The target is a CBS domain-containing protein from Ignicoccus; the sequence shown may be only one domain of it.

Target sequence: MVRGIAVREVMSTPVAVIDADASIREAAKKMNELGIGSLVVVKDGEIVGIVTERDLVRAIAEGADLDAPVSTIMSEEVYAVAPETSVLKALEMMRMHGVRHLPVVNENDELLGIVSLRDLAFAVAAEMVMKRLLEMLREELEEI

Starting binder, the first working design: MKEKLSFTEIAKRFEELFESFKKRFDKVFDDDDDDDDDDDDAFDALYQFAEDLDDFFENIEKPFLQ

This is the structural model for those sequences.
């Protein structure tokens, strides 16, 4: 039996963070400088939200003040997973909670990375292929 | 009637199915439509991929190591 892929194998590292009081403009600059589409928003050492390029685009479309805090546009519903959580379980959590990103934290609540719905879906699909190939090989050996 | 394919040909067919899935997923995931149903379409792309794998598996003669 093949072990499933864990989120630590597909998560983005190092994880990029931004202070909740930082401006929307600063968030956009950080995403652009790092070439990334999301930031984990922190306040007083705690994860308080996630801000994405979609959030920035929406805010701009709605005429947001770019000097306003990023916390005014972030998603506040944050669901974290352990690094050993399977990609299938993480994908199920994303569907259940209607979220596209999960921070990955360890036992000490230290932020290790972030996973996206796209990354998890591709990892699950790859795992499906692997399972089918292994199942075919097992069945062929039994027919010998 | 099942196809008889080598393991290499089977792996190539799986790669093609996987690439097709990624293309479909990215199309529905990156759509400008901001409806929450877009995420359901992304999950449906994954479910369709699972069906395509099952269909392929059912239509081949299982390979013997060659």
């Amino acid at each position: 039996m093949v072990r499933g892929i864990a989120v630590r194998e597909v998560m983005s590292t190092p994880v990029a963070v931004i202070d909740a009081d930082a401006s929307i403009r600063e968030a956009a600059k950080k995403m652009n400088e790092l070439g990334i589409g999301s930031l984990v928003v922190v306040k007083d050492g705690e994860i308080v939200g996630i801000v994405t390029e979609r959030d920035l685009v929406r805010a701009i479309a709605e005429g947001a003040d770019l000097d306003a805090p990023v916390s005014t546009i972030m998603s506040e519903e944050v669901y974290a997973v352990a690094p050993e959580t399977s990609v299938l379980k993480a994908l199920e959590m994303m569907r259940m909670h209607g979220v596209r990103h999960l921070p990955v934290v360890n036992e000490n609540d230290e932020l290790l990375g972030i996973v996206s719905l796209r990354d998890l879906a591709f990892a699950v699909a790859a795992e499906m292929v692997m399972k089918r190939l292994l199942e075919m090989l097992r069945e062929e050996l039994e027919e010998i | 009637m099942k196809e008889k394919l080598s393991f290499t040909e089977i792996a190539k067919r799986f790669e093609e199915l996987f690439e097709s899935f990624k293309k479909r997923f990215d199309k529905v995931f990156d759509d400008d439509d901001d409806d929450d149903d877009d995420d359901d379409d992304a999950f449906d792309a994954l479910y369709q991929f699972a069906e395509d794998l099952d269909d392929f598996f059912e239509n081949i003669e299982k390979p013997f190591l060659q």

All structures and outcomes below were computed from predicted complexes and their interfaces, not measured in a laboratory.

### Step 1: D26S + F57L

Step 1 combined D26S in helix 1 with F57L in helix 2, and the result was inferior by the score. In the working design, the binder's Asp26 formed a salt bridge with the target's Arg118, while the binder's Phe57 packed against Met136. Ser26 made no lasting contact, and Leu57 packed on Arg132 instead. The binder's Phe29 gained packing on Arg118, but the backbone hydrogen bond from Phe64 to Glu140 was lost. Serine carries no charge to pair with Arg118, which probably contributed, although the two substitutions were not separated. The working design stayed as it was.

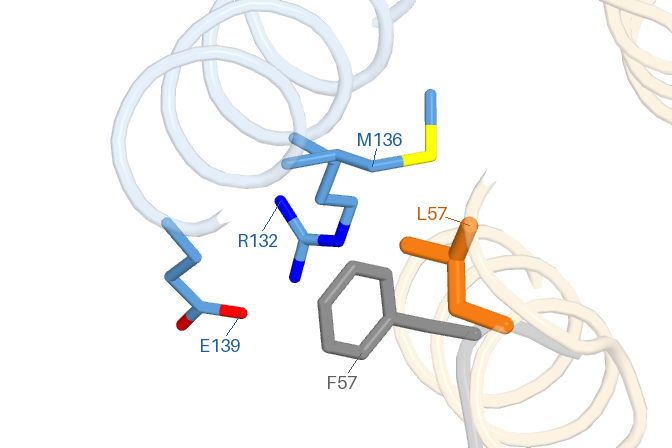
Close-up of F57L with target residues Arg132, Met136 and Glu139; the old side chain is gray, the new one orange and the target blue. In every panel, a dashed line is a polar contact in that particular model; the text counts only contacts that most of the models share.

### Step 2: D34N + P63S

The substitutions were D34N and P63S, both in loops. Predicted binding was far weaker. Asp34 had formed salt bridges with the target's Arg54 and Arg58, whereas Pro63 had only grazed Met136 and Glu140. With both changes in place, the prediction no longer settled on a reliable arrangement, so the new contacts cannot be read. Asparagine is neutral and could not keep the salt bridges, but that loss alone may not account for so large a drop. Neither substitution was carried forward.

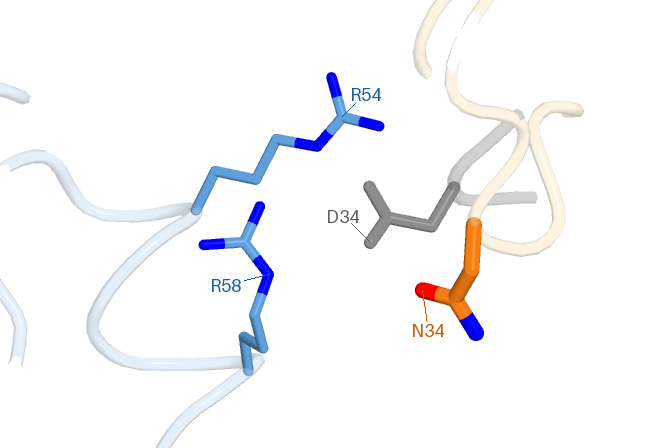
Close-up of D34N with target residues Arg54 and Arg58.

### Step 3: K62M + F64L

K62M and F64L altered the loop near the binder's C-terminus, and together they were expected to reduce affinity. Lys62 had packed on Met136 and formed a salt bridge with the target's Glu139; Met62 packed on Met136 and Glu140. Phe64 had made a backbone hydrogen bond to Glu140, while Leu64 made only slight contact with Leu137. Elsewhere, the binder's Phe18 lost its packing on Ala126, and Asp39 its packing on Arg100. Methionine keeps the greasy contact but not the positive charge, a plausible part of the decline. The working design was retained.

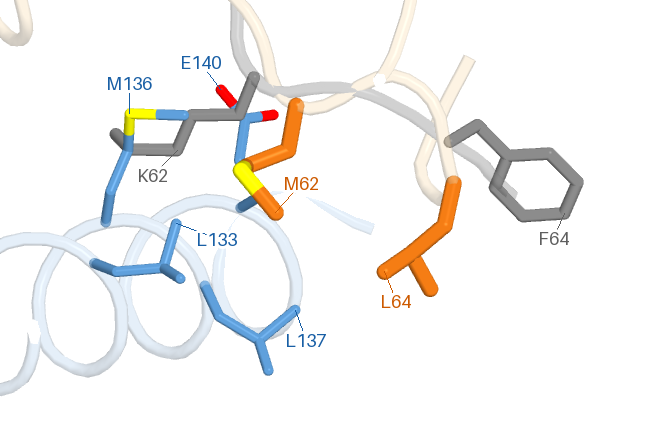
Close-up of K62M and F64L, with the old binder laid onto the new pose, and target residues Leu133, Met136, Leu137 and Glu140.

### Step 4: F49V + K62N

F49V in helix 2 was paired with K62N in the C-terminal loop, and the pair was inferior by the score. Phe49 had packed on the target's Ala125, Met128 and Val129; Val49 made only marginal contact with Ala125. Asn62 still packed on Met136, and its side chain added hydrogen bonds to that residue's backbone and to Glu139, in place of the lysine salt bridge. The whole pose shifted, and the binder's Asp26 lost its salt bridge with Arg118. Phe18 gained packing on Phe122 and Val129. Valine's smaller side chain probably filled less of the surface around Met128. The working design did not change.

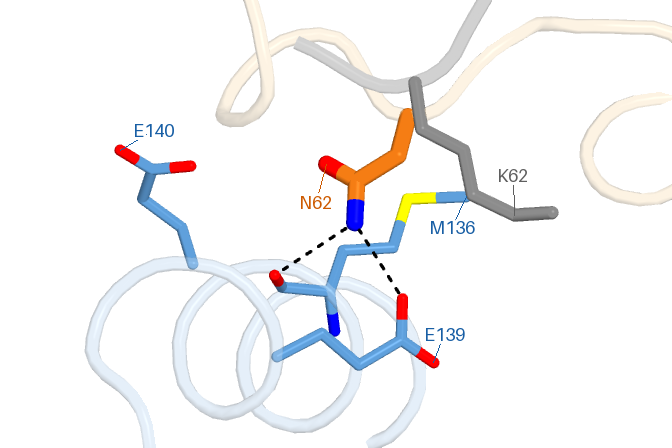
Close-up of K62N with target residues Met136, Glu139 and Glu140.

### Step 5: Y47D + I60W

Y47D lay in helix 2 and I60W in the loop after it. Predicted binding was reduced. Tyr47 had packed on and hydrogen-bonded to the target's Arg95; Asp47 replaced this with a salt bridge to the same arginine. Ile60 had made no lasting contact, whereas Trp60 packed on Met136. Around the new tryptophan, Lys62 lost its salt bridge with Glu139, and the binder's Glu61 came close to that same glutamate. Two negative charges so near each other would be unfavorable, which may explain some of the loss. Both substitutions were dropped.

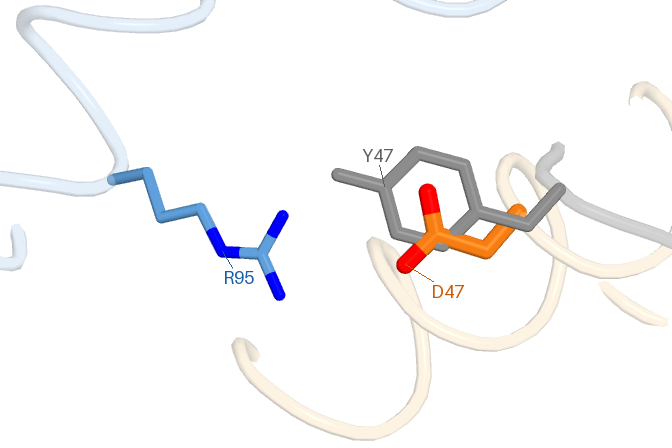
Close-up of Y47D with target residue Arg95.

### Step 6: F21M + P63A

F21M in helix 1 and P63A in the C-terminal loop gave a much weaker predicted complex. Phe21 had packed on the target's Ala121, Phe122 and Ala125, while Pro63 had made only peripheral contact with Met136 and Glu140. The model could not place the altered binder dependably, leaving no trustworthy new contacts to compare. Methionine is hydrophobic but lacks phenylalanine's aromatic ring, so the loss of that ring beside Phe122 may have mattered. The effect of P63A was not isolated. The working design remained in place.

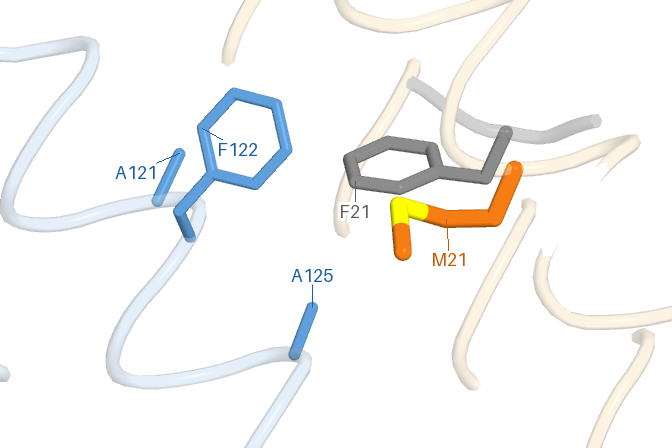
Close-up of F21M with target residues Ala121, Phe122 and Ala125.

### Step 7: D39E + Y47F

Two helix 2 substitutions, D39E and Y47F, made the design inferior by the score. Glu39 preserved the salt bridge that Asp39 had formed with the target's Arg100, and extended its packing to Gly98 and Leu117. Phe47, however, lost tyrosine's hydrogen bond to Arg95 and scarcely touched that residue. The binder's Phe43 also lost its packing on Leu117, as did Phe64 its backbone hydrogen bond to Glu140. Phenylalanine has no hydroxyl group with which to replace the lost hydrogen bond, a likely but unproven contributor. The earlier residues were kept.

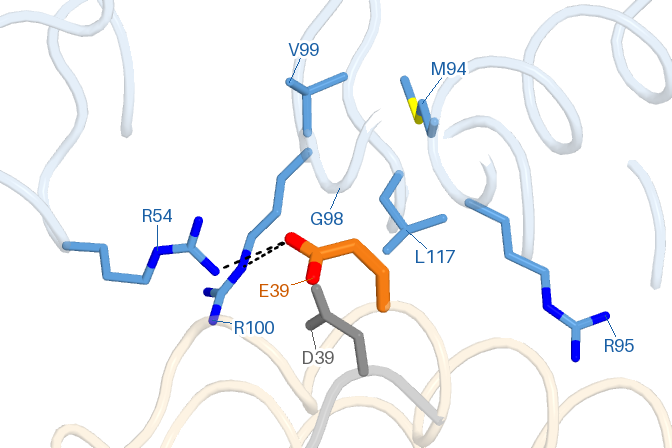
Close-up of D39E with target residues Arg54, Met94, Arg95, Gly98, Val99, Arg100 and Leu117.

### Step 8: F43T + K62E

F43T in helix 2 and K62E in the C-terminal loop were expected to reduce affinity greatly. Phe43 had packed across the target's Leu91, Arg95 and Leu117, and Lys62 had paired with Glu139. No dependable placement emerged for the changed binder. Threonine is smaller and more polar than phenylalanine, and Glu62 would put a negative charge near Glu139; either could have contributed, and the step does not tell them apart. The working design was left alone.

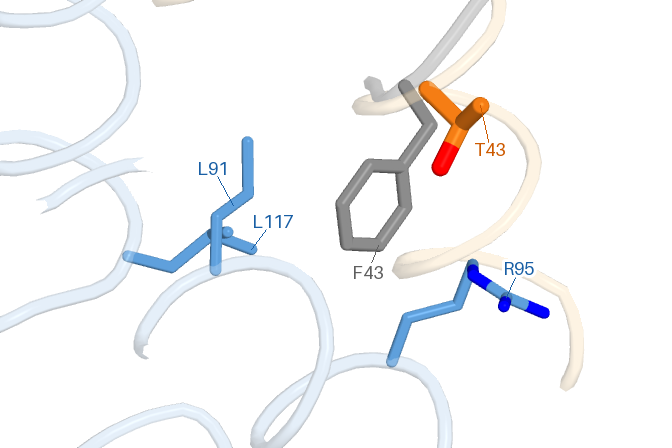
Close-up of F43T with target residues Leu91, Arg95 and Leu117.

### Step 9: F29L + D34P

F29L at the end of helix 1 was joined by D34P in the following loop, and predicted binding was stronger. Phe29 had packed on the target's Arg100 and Leu117; Leu29 packed on Arg118. Pro34 gave up both salt bridges of Asp34 and only brushed Arg54. In return, the backbone of the binder's Asp36 hydrogen-bonded to Arg54, and Asp39 gained packing on Leu117. Leu46 exchanged Met128 for Ala121. These rearranged contacts may have offset the lost charge pairs, but they do not fully explain the gain. Both substitutions entered the working design.

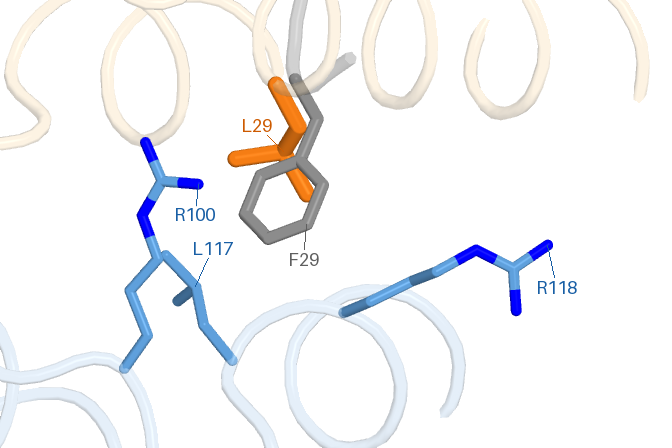
Close-up of F29L with target residues Arg100, Leu117 and Arg118.

### Step 10: D32M + F64W

With D32M in the loop between the helices and F64W near the C-terminus, predicted binding was essentially unchanged. Asp32 had made no lasting contact, while Met32 packed on the target's Arg100. Trp64 replaced Phe64's light touch on Glu140 with packing on Met136, Glu139 and Glu140, plus a hydrogen bond to Glu139. Against these gains, Lys62 lost its salt bridge with Glu139 and Phe25 its packing on Leu117. The added contacts and the losses may simply have balanced. Neither substitution was adopted.

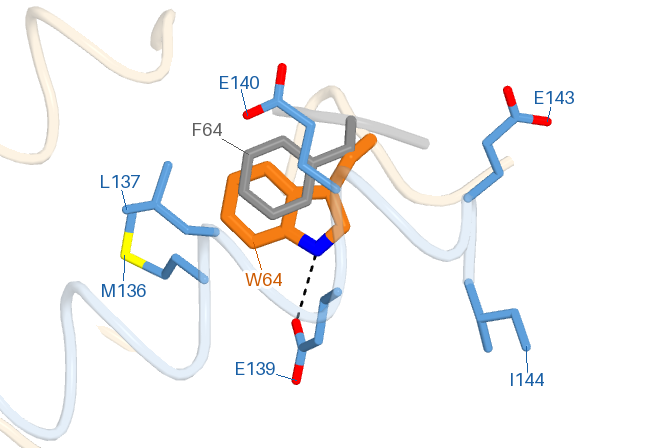
Close-up of F64W with target residues Met136, Leu137, Glu139, Glu140, Glu143 and Ile144.

### Step 11: F21S + K22A

F21S and K22A changed neighboring residues in helix 1, and predicted binding was far weaker. In the working design, Phe21 packed on the target's Phe122 and Ala125, and Lys22 also packed on Phe122. After the changes, the binder had no well-defined predicted position. Serine is small and polar, with no aromatic ring to set against this hydrophobic patch, which probably hurt; the contribution of K22A remains unknown. The working design continued unaltered.

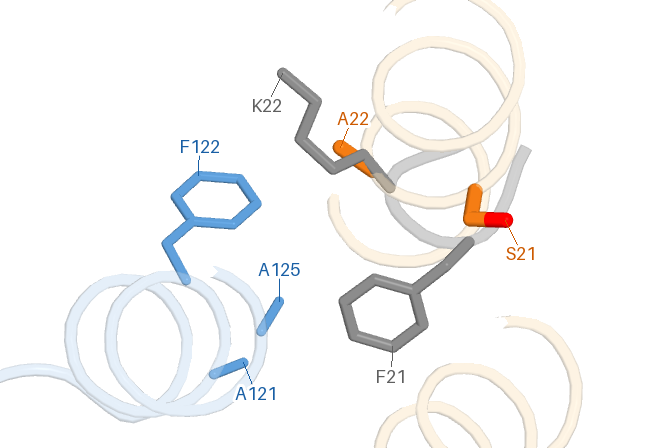
Close-up of F21S and K22A with target residues Ala121, Phe122 and Ala125.

### Step 12: K22P + K62Q

K22P in helix 1 and K62Q in the C-terminal loop were together far inferior by the score. Pro22 still packed on the target's Phe122, as Lys22 had. Gln62 made no lasting contact, so the salt bridge with Glu139 disappeared, as expected for a neutral side chain. In helix 1, Ile10 lost Met136 and Phe14 lost Arg132, although Phe57 gained packing on Leu133 and Glu61 a salt bridge with Arg132. These contact changes do not clearly explain so large a fall. The working design was unchanged.

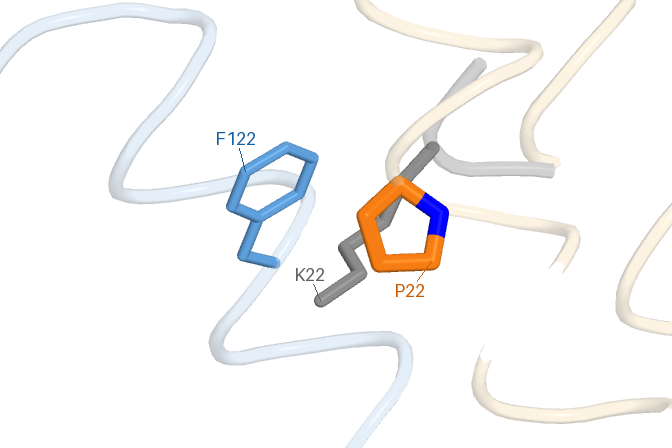
Close-up of K22P with target residue Phe122.

### Step 13: D39R + F64K

The pair D39R, in helix 2, and F64K, near the C-terminus, was expected to reduce affinity. Asp39 had formed a salt bridge with the target's Arg100 and packed on it and Leu117. The side chain of Arg39 instead hydrogen-bonded to the backbone of Gly98, and packed on Gly98 and Arg100. Lys64 packed on Glu140, and Leu46 gained Met128, but Asp36 lost its backbone hydrogen bond to Arg54. Placing a positive side chain against Arg100 probably cost more than the new contacts returned. Asp39 and Phe64 stayed.

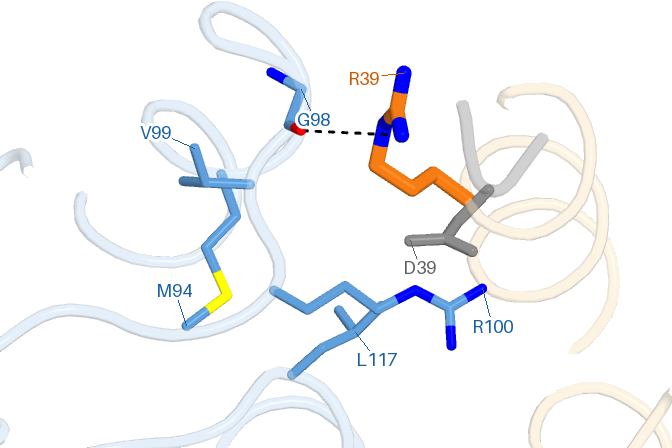
Close-up of D39R with target residues Met94, Gly98, Val99, Arg100 and Leu117.

### Step 14: F18A + Y47D

F18A in helix 1 and Y47D in helix 2 left predicted binding about the same. Phe18 had packed on the target's Ala125 and Ala126, whereas Ala18 made no lasting contact. Asp47 exchanged tyrosine's hydrogen bond to Arg95 for a salt bridge, while the binder's Asp40 lost its own salt bridge with that arginine. Leu46 also lost packing on Ala121. The opposite charge at position 47 may have helped compensate for the losses, but the pair does not show this directly. The working design kept Phe18 and Tyr47.

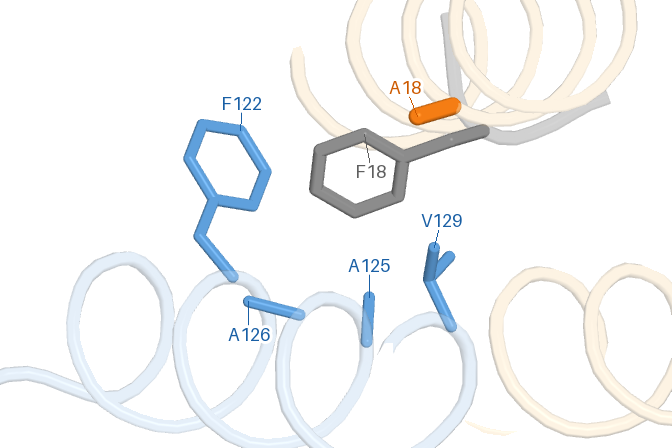
Close-up of F18A with target residues Phe122, Ala125, Ala126 and Val129.

### Step 15: F14I + D32S

F14I in helix 1 plus D32S in the loop between the helices was superior by the score. Ile14 kept the packing of Phe14 on the target's Val129 and Leu133, but not on Arg132. Ser32, replacing an aspartate without lasting contacts, formed a backbone hydrogen bond to Arg54 and another hydrogen bond to Arg100. Pro34 now packed on Arg54, Leu46 on Met128 and Phe57 on Leu133, although Asp36 lost its backbone hydrogen bond to Arg54. The new polar contacts beside the arginines plausibly helped. Both substitutions joined F29L and D34P in the working design.

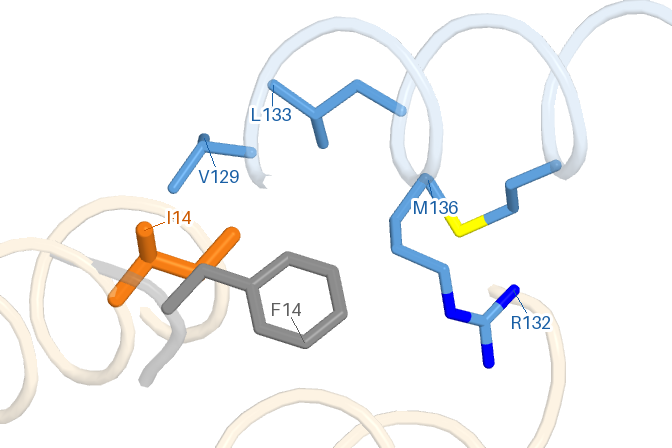
Close-up of F14I with target residues Val129, Arg132, Leu133 and Met136.

### Step 16: D39P + I60V

D39P in helix 2 was combined with I60V in the C-terminal loop, and predicted binding was weaker. Asp39 had formed a salt bridge with the target's Arg100 and packed on Leu117; Pro39 packed on Arg95 instead. Position 60 made no lasting contact before or after. The backbones of Leu29 and Asp30 gained hydrogen bonds to Arg100 and Arg54, respectively, but Phe64 lost packing on Glu140 and Leu65 on Glu143. Proline cannot supply the negative charge that paired with Arg100, a probable part of the loss. Neither substitution was kept.

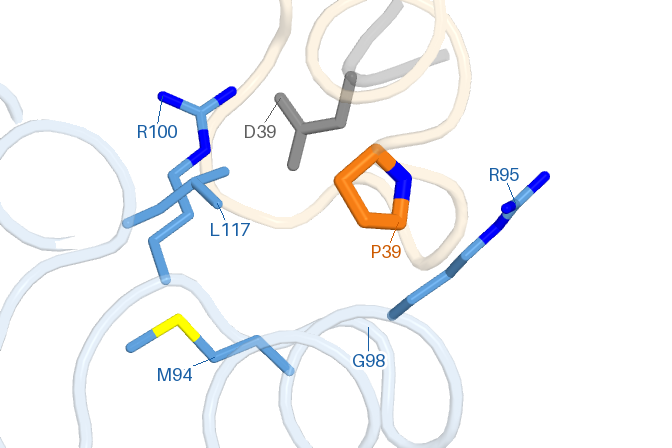
Close-up of D39P with target residues Met94, Arg95, Gly98, Arg100 and Leu117.

### The best design and what this target favors

The best design was the one reached in step 15, carrying F14I, F29L, D32S and D34P. Its predicted binding was far stronger than that of the starting binder.

Final binder sequence: MKEKLSFTEIAKRIEELFESFKKRFDKVLDDSDPDDDDDDDAFDALYQFAEDLDDFFENIEKPFLQ

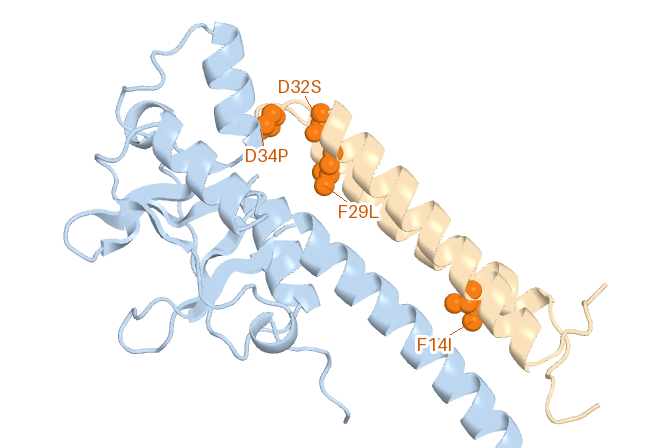
The whole final complex, with the target pale blue, the binder pale orange and the side chains that differ from the start shown as orange spheres.

The predictions favor a hydrophobic, largely aromatic core. Phe21 belongs against the target's Ala121, Phe122 and Ala125: methionine and serine there both accompanied severe losses, though never alone. Phe43 and Phe49 also appear worth keeping, on similarly paired evidence. Not every aromatic is essential, since leucine at 29 and isoleucine at 14 occurred in improved pairs, and F18A was part of a neutral one.

Around the core, charge should complement the target. Asp39 suits Arg100; glutamate, arginine and proline there all came with weaker predictions, even though glutamate kept the salt bridge. Lys62 suits Glu139, and no pair that replaced it was favored. Asp26 facing Arg118 seems worth retaining, on thinner evidence. At position 47, tyrosine is the safer choice beside Arg95, while aspartate had mixed results.

The loop between the helices allows more freedom. Ser32 and Pro34 were both favored in their pairs near Arg54 and Arg100, so the original Asp34 salt bridges were not indispensable. Near the C-terminus, larger contacts from Trp60 or Trp64 brought no predicted gain. The predictions advise against a polar replacement at Phe21, a positive charge at position 39 or a negative one at position 62. They also urge caution at Lys22 and Pro63, where every pair tried fell sharply, although the partner substitutions may have been responsible.